Target, UPF0237 protein E7000_07055 from Bacteria: MRCVLSVLGKDITGIVARVATTLAESGANIVDIRQSLLGEIFSMTMIVDLDEATAGFNEVQERLDGDAEALGVQIKLQREDLFLSMYKI
Starting binder, a minibinder of 69 residues: NKKEKMKAIYSLIESRIIKIIKSKDGKSEESLDKIFKLLFLLTTAERNEDKFAGKSEEDVEKIIDRILQ

Computed backbone of the complex, before any changes:
């Protein structure tokens, strides 16, 4: 299941390592990583493939929510197919 | 040319993200949701440049408007 993972924060120190570890422990594959500065806010976006046999979307989202709280950033996991369909992209 | 077209599309999406970030309710749950959706659109455009280069800026604006609705 392909998802997009996005992170927003004033400081994203250590977030790549933390999120990549969580994804690896969940059996997910990282397809692409991008970072940018949007105004004064740092963003990171990953394309990830989830292995639902290892960890489903809700389980991965819960783990990422824990990472977000621990590091003081905002993290959003979105299913690619639902997003494209919803907004007719 | 395609490179300049894609640069315009990226700037359009990024400017809308920055506008929300700078708004007085830019840290609200609703604004964060919109920012994340526009980040997803930006990522989608970067990964599908051939498809997006065929879209007009007006078409991209319509997609943005659907996201921000």
């Amino acid at each position: 299941m392909r998802c997009v993972l996005s992170v927003l924060g004033k400081d994203i120190t250590g977030i790549v390592a933390r999120v990549a570890t969580t994804l690896a422990e969940s059996g997910a594959n990282i397809v692409d990583i991008r970072q940018s500065l949007l105004g004064e806010i740092f963003s990171m976006t990953m394309i990830v493939d989830l292995d639902e046999a290892t960890a489903g979307f809700n389980e991965v989202q819960e783990r990422l929510d824990g990472d977000a709280e621990a590091l003081g950033v905002q993290i959003k996991l979105q299913r690619e197919d639902l997003f494209l369909s919803m907004y007719k992209i | 040319n395609k490179k300049e077209k894609m640069k315009a599309i990226y700037s359009l999406i990024e400017s809308r993200i920055i506008k929300i970030i700078k708004s007085k309710d830019g840290k609200s749950e609703e604004s964060l949701d919109k920012i994340f959706k526009l980040l997803f659109l930006l990522t989608t455009a970067e990964r599908n440049e051939d498809k997006f280069a065929g879209k007009s800026e007006e078409d991209v604006e319509k997609i943005i408007d659907r996201i921000l609705q």

Everything here, structures and outcomes alike, is computed; no assay has tested any of it.

The site on the target has two parts. One is a strand surface, where nonpolar residues (Val4, Leu8, Leu38, Ile41, Ile47) sit among polar and charged ones (Asp32, Arg34, Gln74, Lys76). The other is a helix presenting Phe83, Leu84 and Tyr87, followed by Lys88 and Ile89 at the chain's end. In the starting model, the binder's helix 1 sets Ile17, Ile18 and Ile21 against the target's Leu38. Helix 2 crosses the strands, with Phe36 covering Ser6, Leu8, Gln74, Ile75 and Lys76. Helices 3 and 4 meet the target's Tyr87, Lys88 and Ile89.

Each step tries one set of replacements on the running best. The set is carried forward only if predicted binding improves; otherwise the running best stays as it was.

The first step takes two helix 2 positions facing the target's helix. The binder bearing Lys37Leu + Phe40Ala is predicted to stick to the target better than the starting design, so both replacements are kept. Lys37 lies against the target's Phe83 and Tyr87 and hydrogen-bonds to Tyr87; Leu37 loses that bond but keeps both packing contacts. Phe40 touches Val4, Gln78, Glu80 and Phe83, while Ala40 keeps only Phe83. Uncharged leucine may suit the two aromatic rings better than lysine, but the pair was tried together, so neither earns the credit alone.

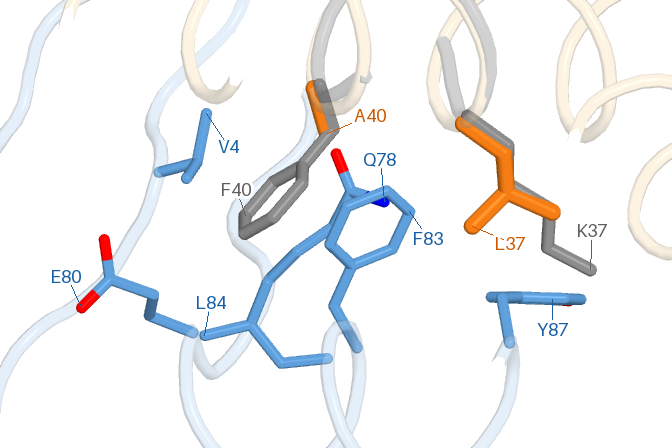
Lys37Leu and Phe40Ala near the target's Phe83 and Tyr87, with old side chains in gray, new ones in orange and target residues in blue. Throughout, dashed lines are the polar contacts of just the one model drawn; a bond that most other predictions lack is treated as absent in the text.

The next step changes four positions. If we introduce Asn1Ser + Glu46Arg + Arg47Gln + Glu58Lys, what we expect to see is tighter binding, and all four are carried forward. Positions 1 and 58 have no steady target contact before or after. Glu46 forms a salt bridge with the target's Arg34; Arg46 still packs there, but now as a like charge. Arg47 gives up a salt bridge with Asp32, and Gln47 keeps the packing on Ile47. These losses don't explain the gain. New packing by the binder's Leu39 on Thr45, Leu41 on Phe83 and Thr43 on Val4 may contribute.

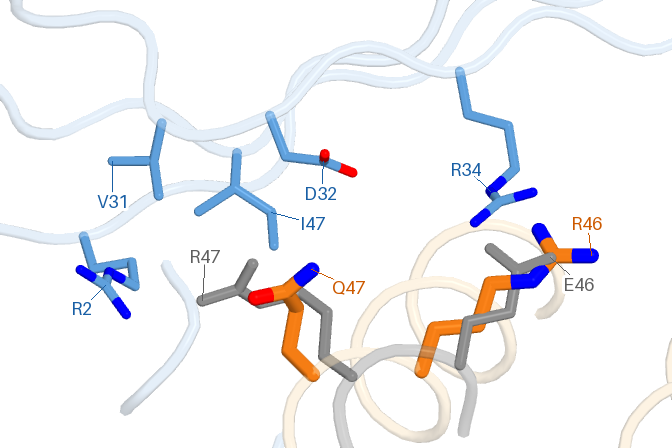
Glu46Arg and Arg47Gln beside the target's Asp32, Arg34 and Ile47.

Now helices 3 and 4. Our calculations indicate that Phe52Tyr + Ile67Pro strongly disfavors complex formation with the target. Tyr52 still packs on Ile89, as Phe52 does. Ile67 rests on Phe83 and Tyr87, whereas Pro67 touches neither, and the neighboring Ile63 and Arg66 lose contacts too. Proline fits poorly inside a helix, which probably accounts for much of the damage.

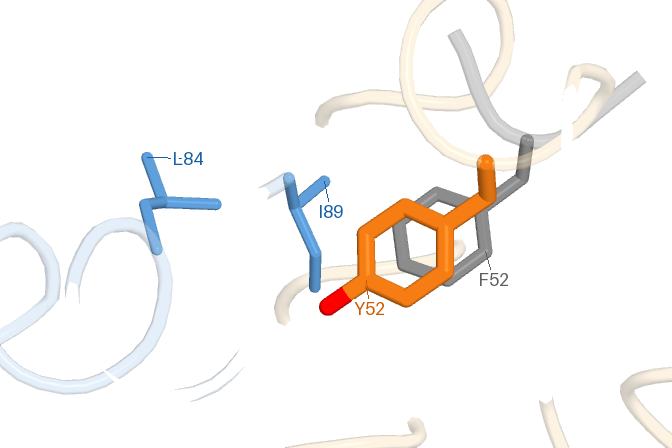
Phe52Tyr in helix 3, beside the target's Ile89.

Back in helix 2, we look at Leu41Ile + Gln47Glu, and the predicted binding verdict is unfavorable. Ile41 keeps Phe83 and adds Ile89. Glu47 keeps Ile47 but brings a negative charge close to the target's Asp32, a likely source of repulsion. Elsewhere, Leu37 loses Phe83, and Arg66 loses its packing on Tyr87 and its hydrogen bond to the Lys88 backbone.

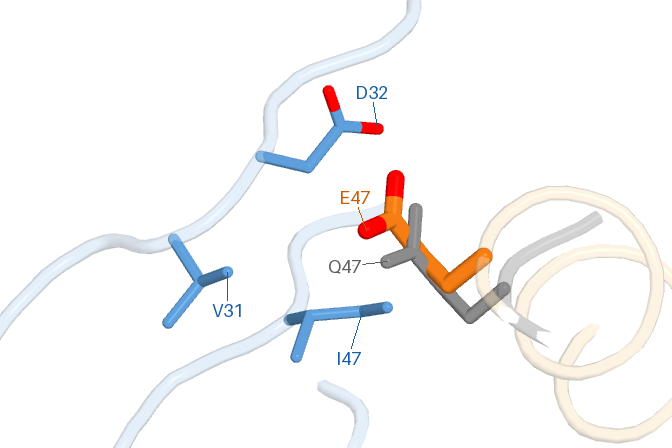
Gln47Glu beside the target's Asp32 and Ile47.

The following step spreads over four positions. The binder bearing Lys27Leu + Ile35Val + Leu41Gln + Arg66Lys is predicted to stick to the target far worse than the running best. Lys27 sits near the target's Lys10, a like charge; Leu27 makes no steady contact. Val35 stays on Leu8, and Gln41 stays on Phe83. Lys66 keeps Tyr87 but loses Arg66's hydrogen bonds to the backbone of Tyr87 and Lys88. Polar glutamine is perhaps a poorer partner for Phe83 than leucine, though nothing here isolates it.

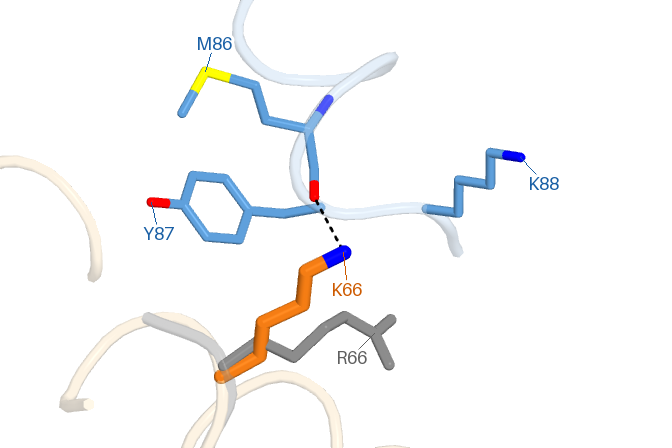
Arg66Lys in helix 4, near the target's Tyr87 and Lys88.

Two helix 2 positions return. If we introduce Leu37Tyr + Leu41Pro, what we expect to see is much looser binding. Leu37 packs on Phe83 and Tyr87; Tyr37 only grazes Gln78 and Phe83. Pro41 still reaches Phe83, but the hydrogen bond from Lys51 to the Ile89 backbone disappears. Proline within helix 2 is a likely culprit, though Tyr37 may share the blame.

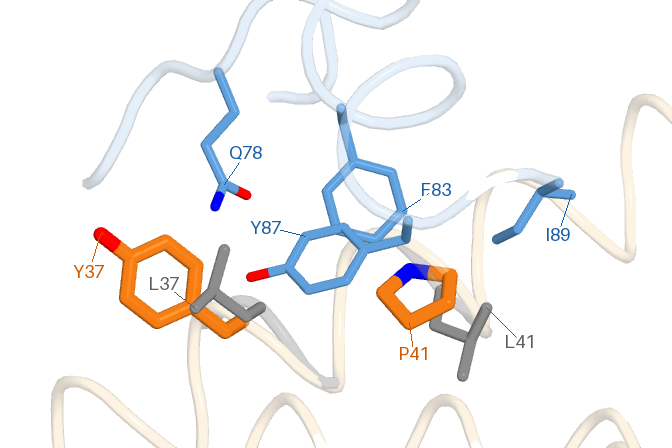
Leu37Tyr and Leu41Pro facing the target's Gln78, Phe83 and Tyr87.

Next come two modest changes of shape. Our calculations indicate that Ile21Met + Ile67Val disfavors complex formation with the target. Met21 holds on to both Leu38 and Ile41. Val67 keeps Tyr87 but drops Phe83, perhaps because valine is smaller. Ile18 also loses Leu38, and Phe36 loses Ile75.

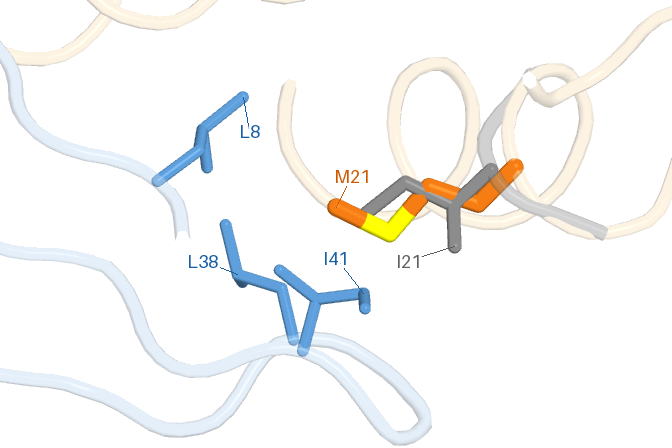
Ile21Met in helix 1, against the target's Leu38 and Ile41.

Methionine appears twice in the next step. Looking at Leu32Ile + Phe52Gln + Arg66Met + Ile67Met, the predicted binding verdict is neutral, so the running best stays. Ile32 still packs on Gln74, while Gln52 only brushes Ile89. Met66 keeps Tyr87 without Arg66's backbone hydrogen bonds, and Met67 keeps both Phe83 and Tyr87. Methionine is long and nonpolar, which may help it hold these rings.

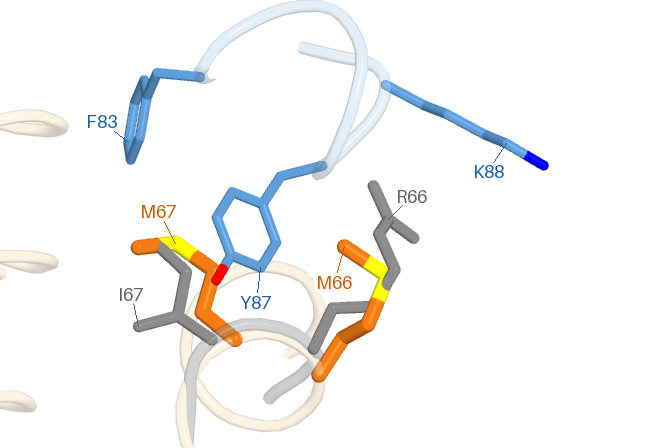
Arg66Met and Ile67Met near the target's Phe83, Tyr87 and Lys88.

Helix 2 is adjusted again where it crosses the strands. The binder bearing Leu39Met + Ala40Val is predicted to stick to the target about as well as the running best, and it isn't carried forward. Leu39 touches Ser6, Leu8 and Thr45; Met39 trades Ser6 for Leu38 and Ser43. Val40 adds Val4 and Gln78 to Phe83. Against that, Ile18 loses Leu38 and Ile67 loses Phe83, so gains and losses may roughly cancel.

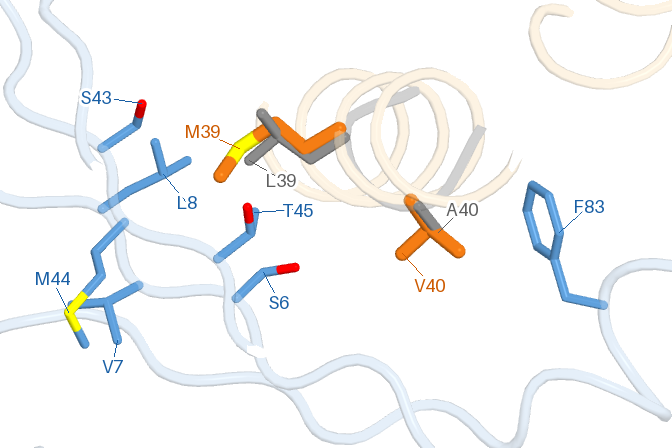
Leu39Met and Ala40Val over the target's Leu8, Ser43, Thr45 and Phe83.

Position 37 now receives another aromatic. If we introduce Leu37Phe + Lys55His, what we expect to see is looser binding. Phe37 gains Gln78 and keeps Phe83, but loses Tyr87. Lys55 makes only slight contact with Ile89, and His55 makes none. The larger phenylalanine may fit less well than leucine between Phe83 and Tyr87.

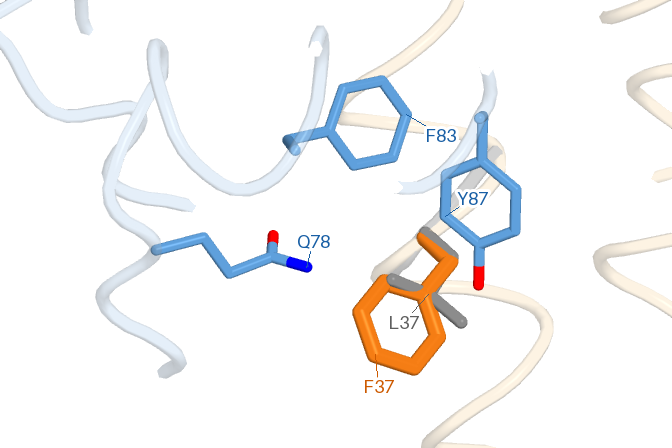
Leu37Phe facing the target's Gln78, Phe83 and Tyr87.

The next step introduces charge at two contact positions. Our calculations indicate that Phe36Lys + Lys51Glu strongly disfavors complex formation with the target. Lys36 retains Ser6, Leu8, Gln74 and Lys76 and gains a hydrogen bond to Gln74, but loses Ile75. Glu51 loses the hydrogen bond to the Ile89 backbone. Putting a lysine beside the target's Lys76 is probably costly, though Glu51 may matter as well.

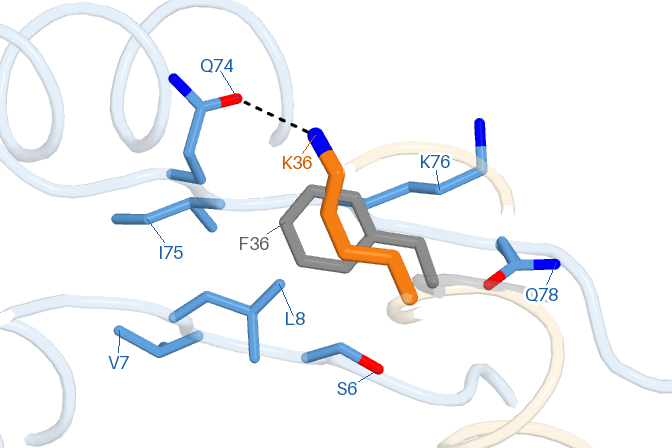
Phe36Lys over the target's Leu8, Gln74, Ile75 and Lys76.

Four positions change together here. Looking at Leu37Ser + Thr43His + Lys51Tyr + Ile67Tyr, the predicted binding verdict is very unfavorable. Ser37 scarcely meets Phe83 and leaves Tyr87. His43 keeps Val4 and Ile47 and gains a hydrogen bond to Glu80. Tyr51 preserves the hydrogen bond to the Ile89 backbone, and Tyr67 preserves both ring contacts. Small, polar serine is a plausible weak point, but the set can't prove it.

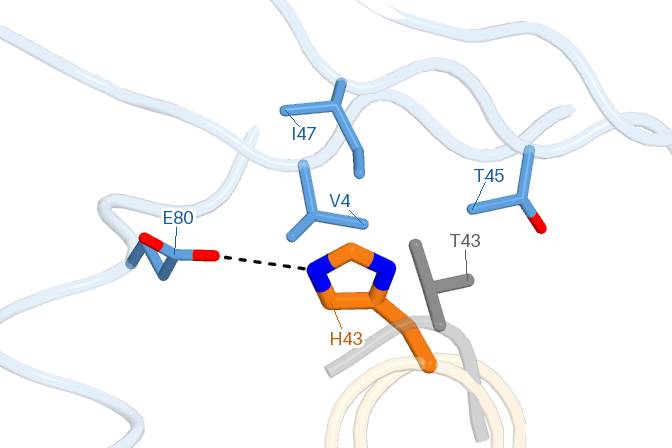
Thr43His near the target's Val4, Ile47 and Glu80.

This step trims two side chains. The binder bearing Ile18Ala + Arg46Gly is predicted to stick to the target far worse than the running best. Ile18 packs on Leu38, and Ala18 touches nothing steadily. Gly46 hardly meets Arg34, on which Arg46 packs. The lost bulk probably hurts, but the two positions can't be separated.

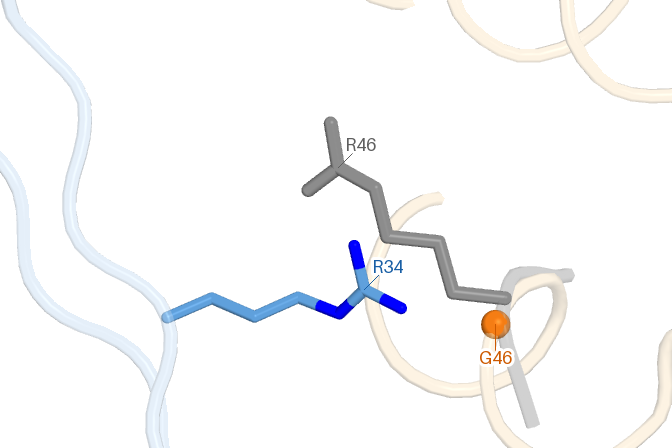
Arg46Gly beside the target's Arg34.

Several replacements now come back in a new combination. If we introduce Ile35Val + Gln47Glu + Arg66Lys + Ile67Val, what we expect to see is looser binding. Val35 keeps Leu8. Glu47 keeps Ile47 and this time forms a salt bridge with the target's Arg2. Lys66 loses both backbone hydrogen bonds, and Val67 loses Phe83. The new salt bridge evidently doesn't compensate in the model; smaller valines may be part of the reason.

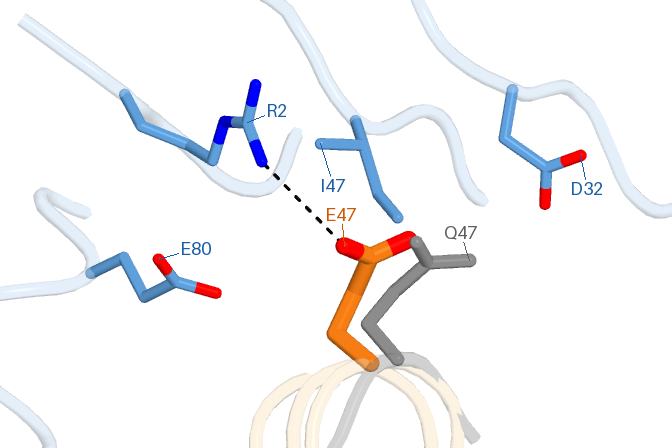
Gln47Glu near the target's Arg2, Asp32 and Ile47.

Another four-way set follows. Our calculations indicate that Ile21Met + Leu32Thr + Arg66Lys + Ile67Val disfavors complex formation with the target. Met21 and Val67 keep their predecessors' contacts, and Lys66 keeps its hydrogen bond to the Tyr87 backbone but not the one to Lys88. Thr32 only skims Leu8 and Gln74, where Leu32 packs firmly on Gln74; its smaller size may explain that. Leu37 also loses both Phe83 and Tyr87.

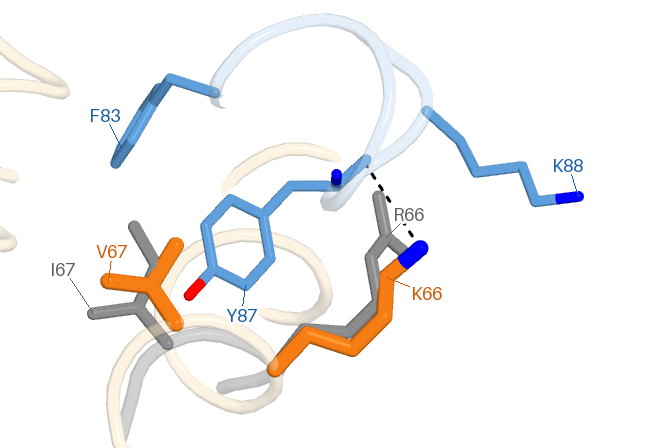
Arg66Lys and Ile67Val near the target's Phe83, Tyr87 and Lys88.

One more step pairs helix 1 with helix 2. Looking at Ile21Asp + Leu41Gly, the predicted binding verdict is unfavorable. Asp21 keeps Ile41 but loses Leu38. Gly41 gives up the side-chain packing on Phe83, though its backbone hydrogen-bonds to Tyr87. A charged aspartate probably sits badly against nonpolar Leu38 and Ile41.

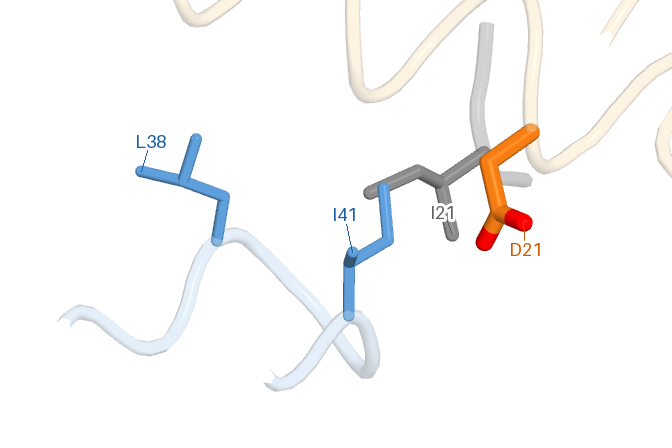
Ile21Asp against the target's Leu38 and Ile41.

The overall best is therefore the design from the second step, with Asn1Ser, Lys37Leu, Phe40Ala, Glu46Arg, Arg47Gln and Glu58Lys. It is predicted to bind far better than the starting design.

Final binder: SKKEKMKAIYSLIESRIIKIIKSKDGKSEESLDKIFLLLALLTTARQNEDKFAGKSEKDVEKIIDRILQ

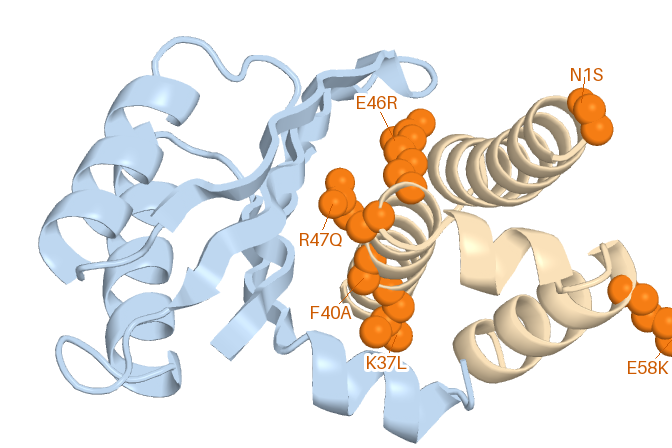
The whole final complex, target in pale blue and binder in pale orange, with the side chains that differ from the start shown as orange spheres.

What does this target want from a binder? The predictions favor nonpolar side chains in helix 1, at positions 18 and 21, to cover Leu38 and Ile41; alanine at 18 and aspartate at 21 both appear in weaker sets. In helix 2, they favor leucine at 37 and 41 facing Phe83 and Tyr87. Tyrosine, phenylalanine and serine at 37 all come with losses, as do isoleucine, glutamine, proline and glycine at 41. Phe36 looks worth keeping over Leu8 and Ile75, and position 40 seems to accept either alanine or valine. At 47, neutral glutamine is preferred to glutamate, which sits in two weaker sets even when it finds a salt bridge.

In helix 4, position 67 wants a long nonpolar side chain: isoleucine or methionine, rather than valine or proline. Arg66's hydrogen bonds look useful but not essential, since methionine there belongs to a neutral set. Avoid proline within the helices, and avoid charge against the nonpolar patches. Most of these lessons come from replacements made together, so they are leads to test one at a time.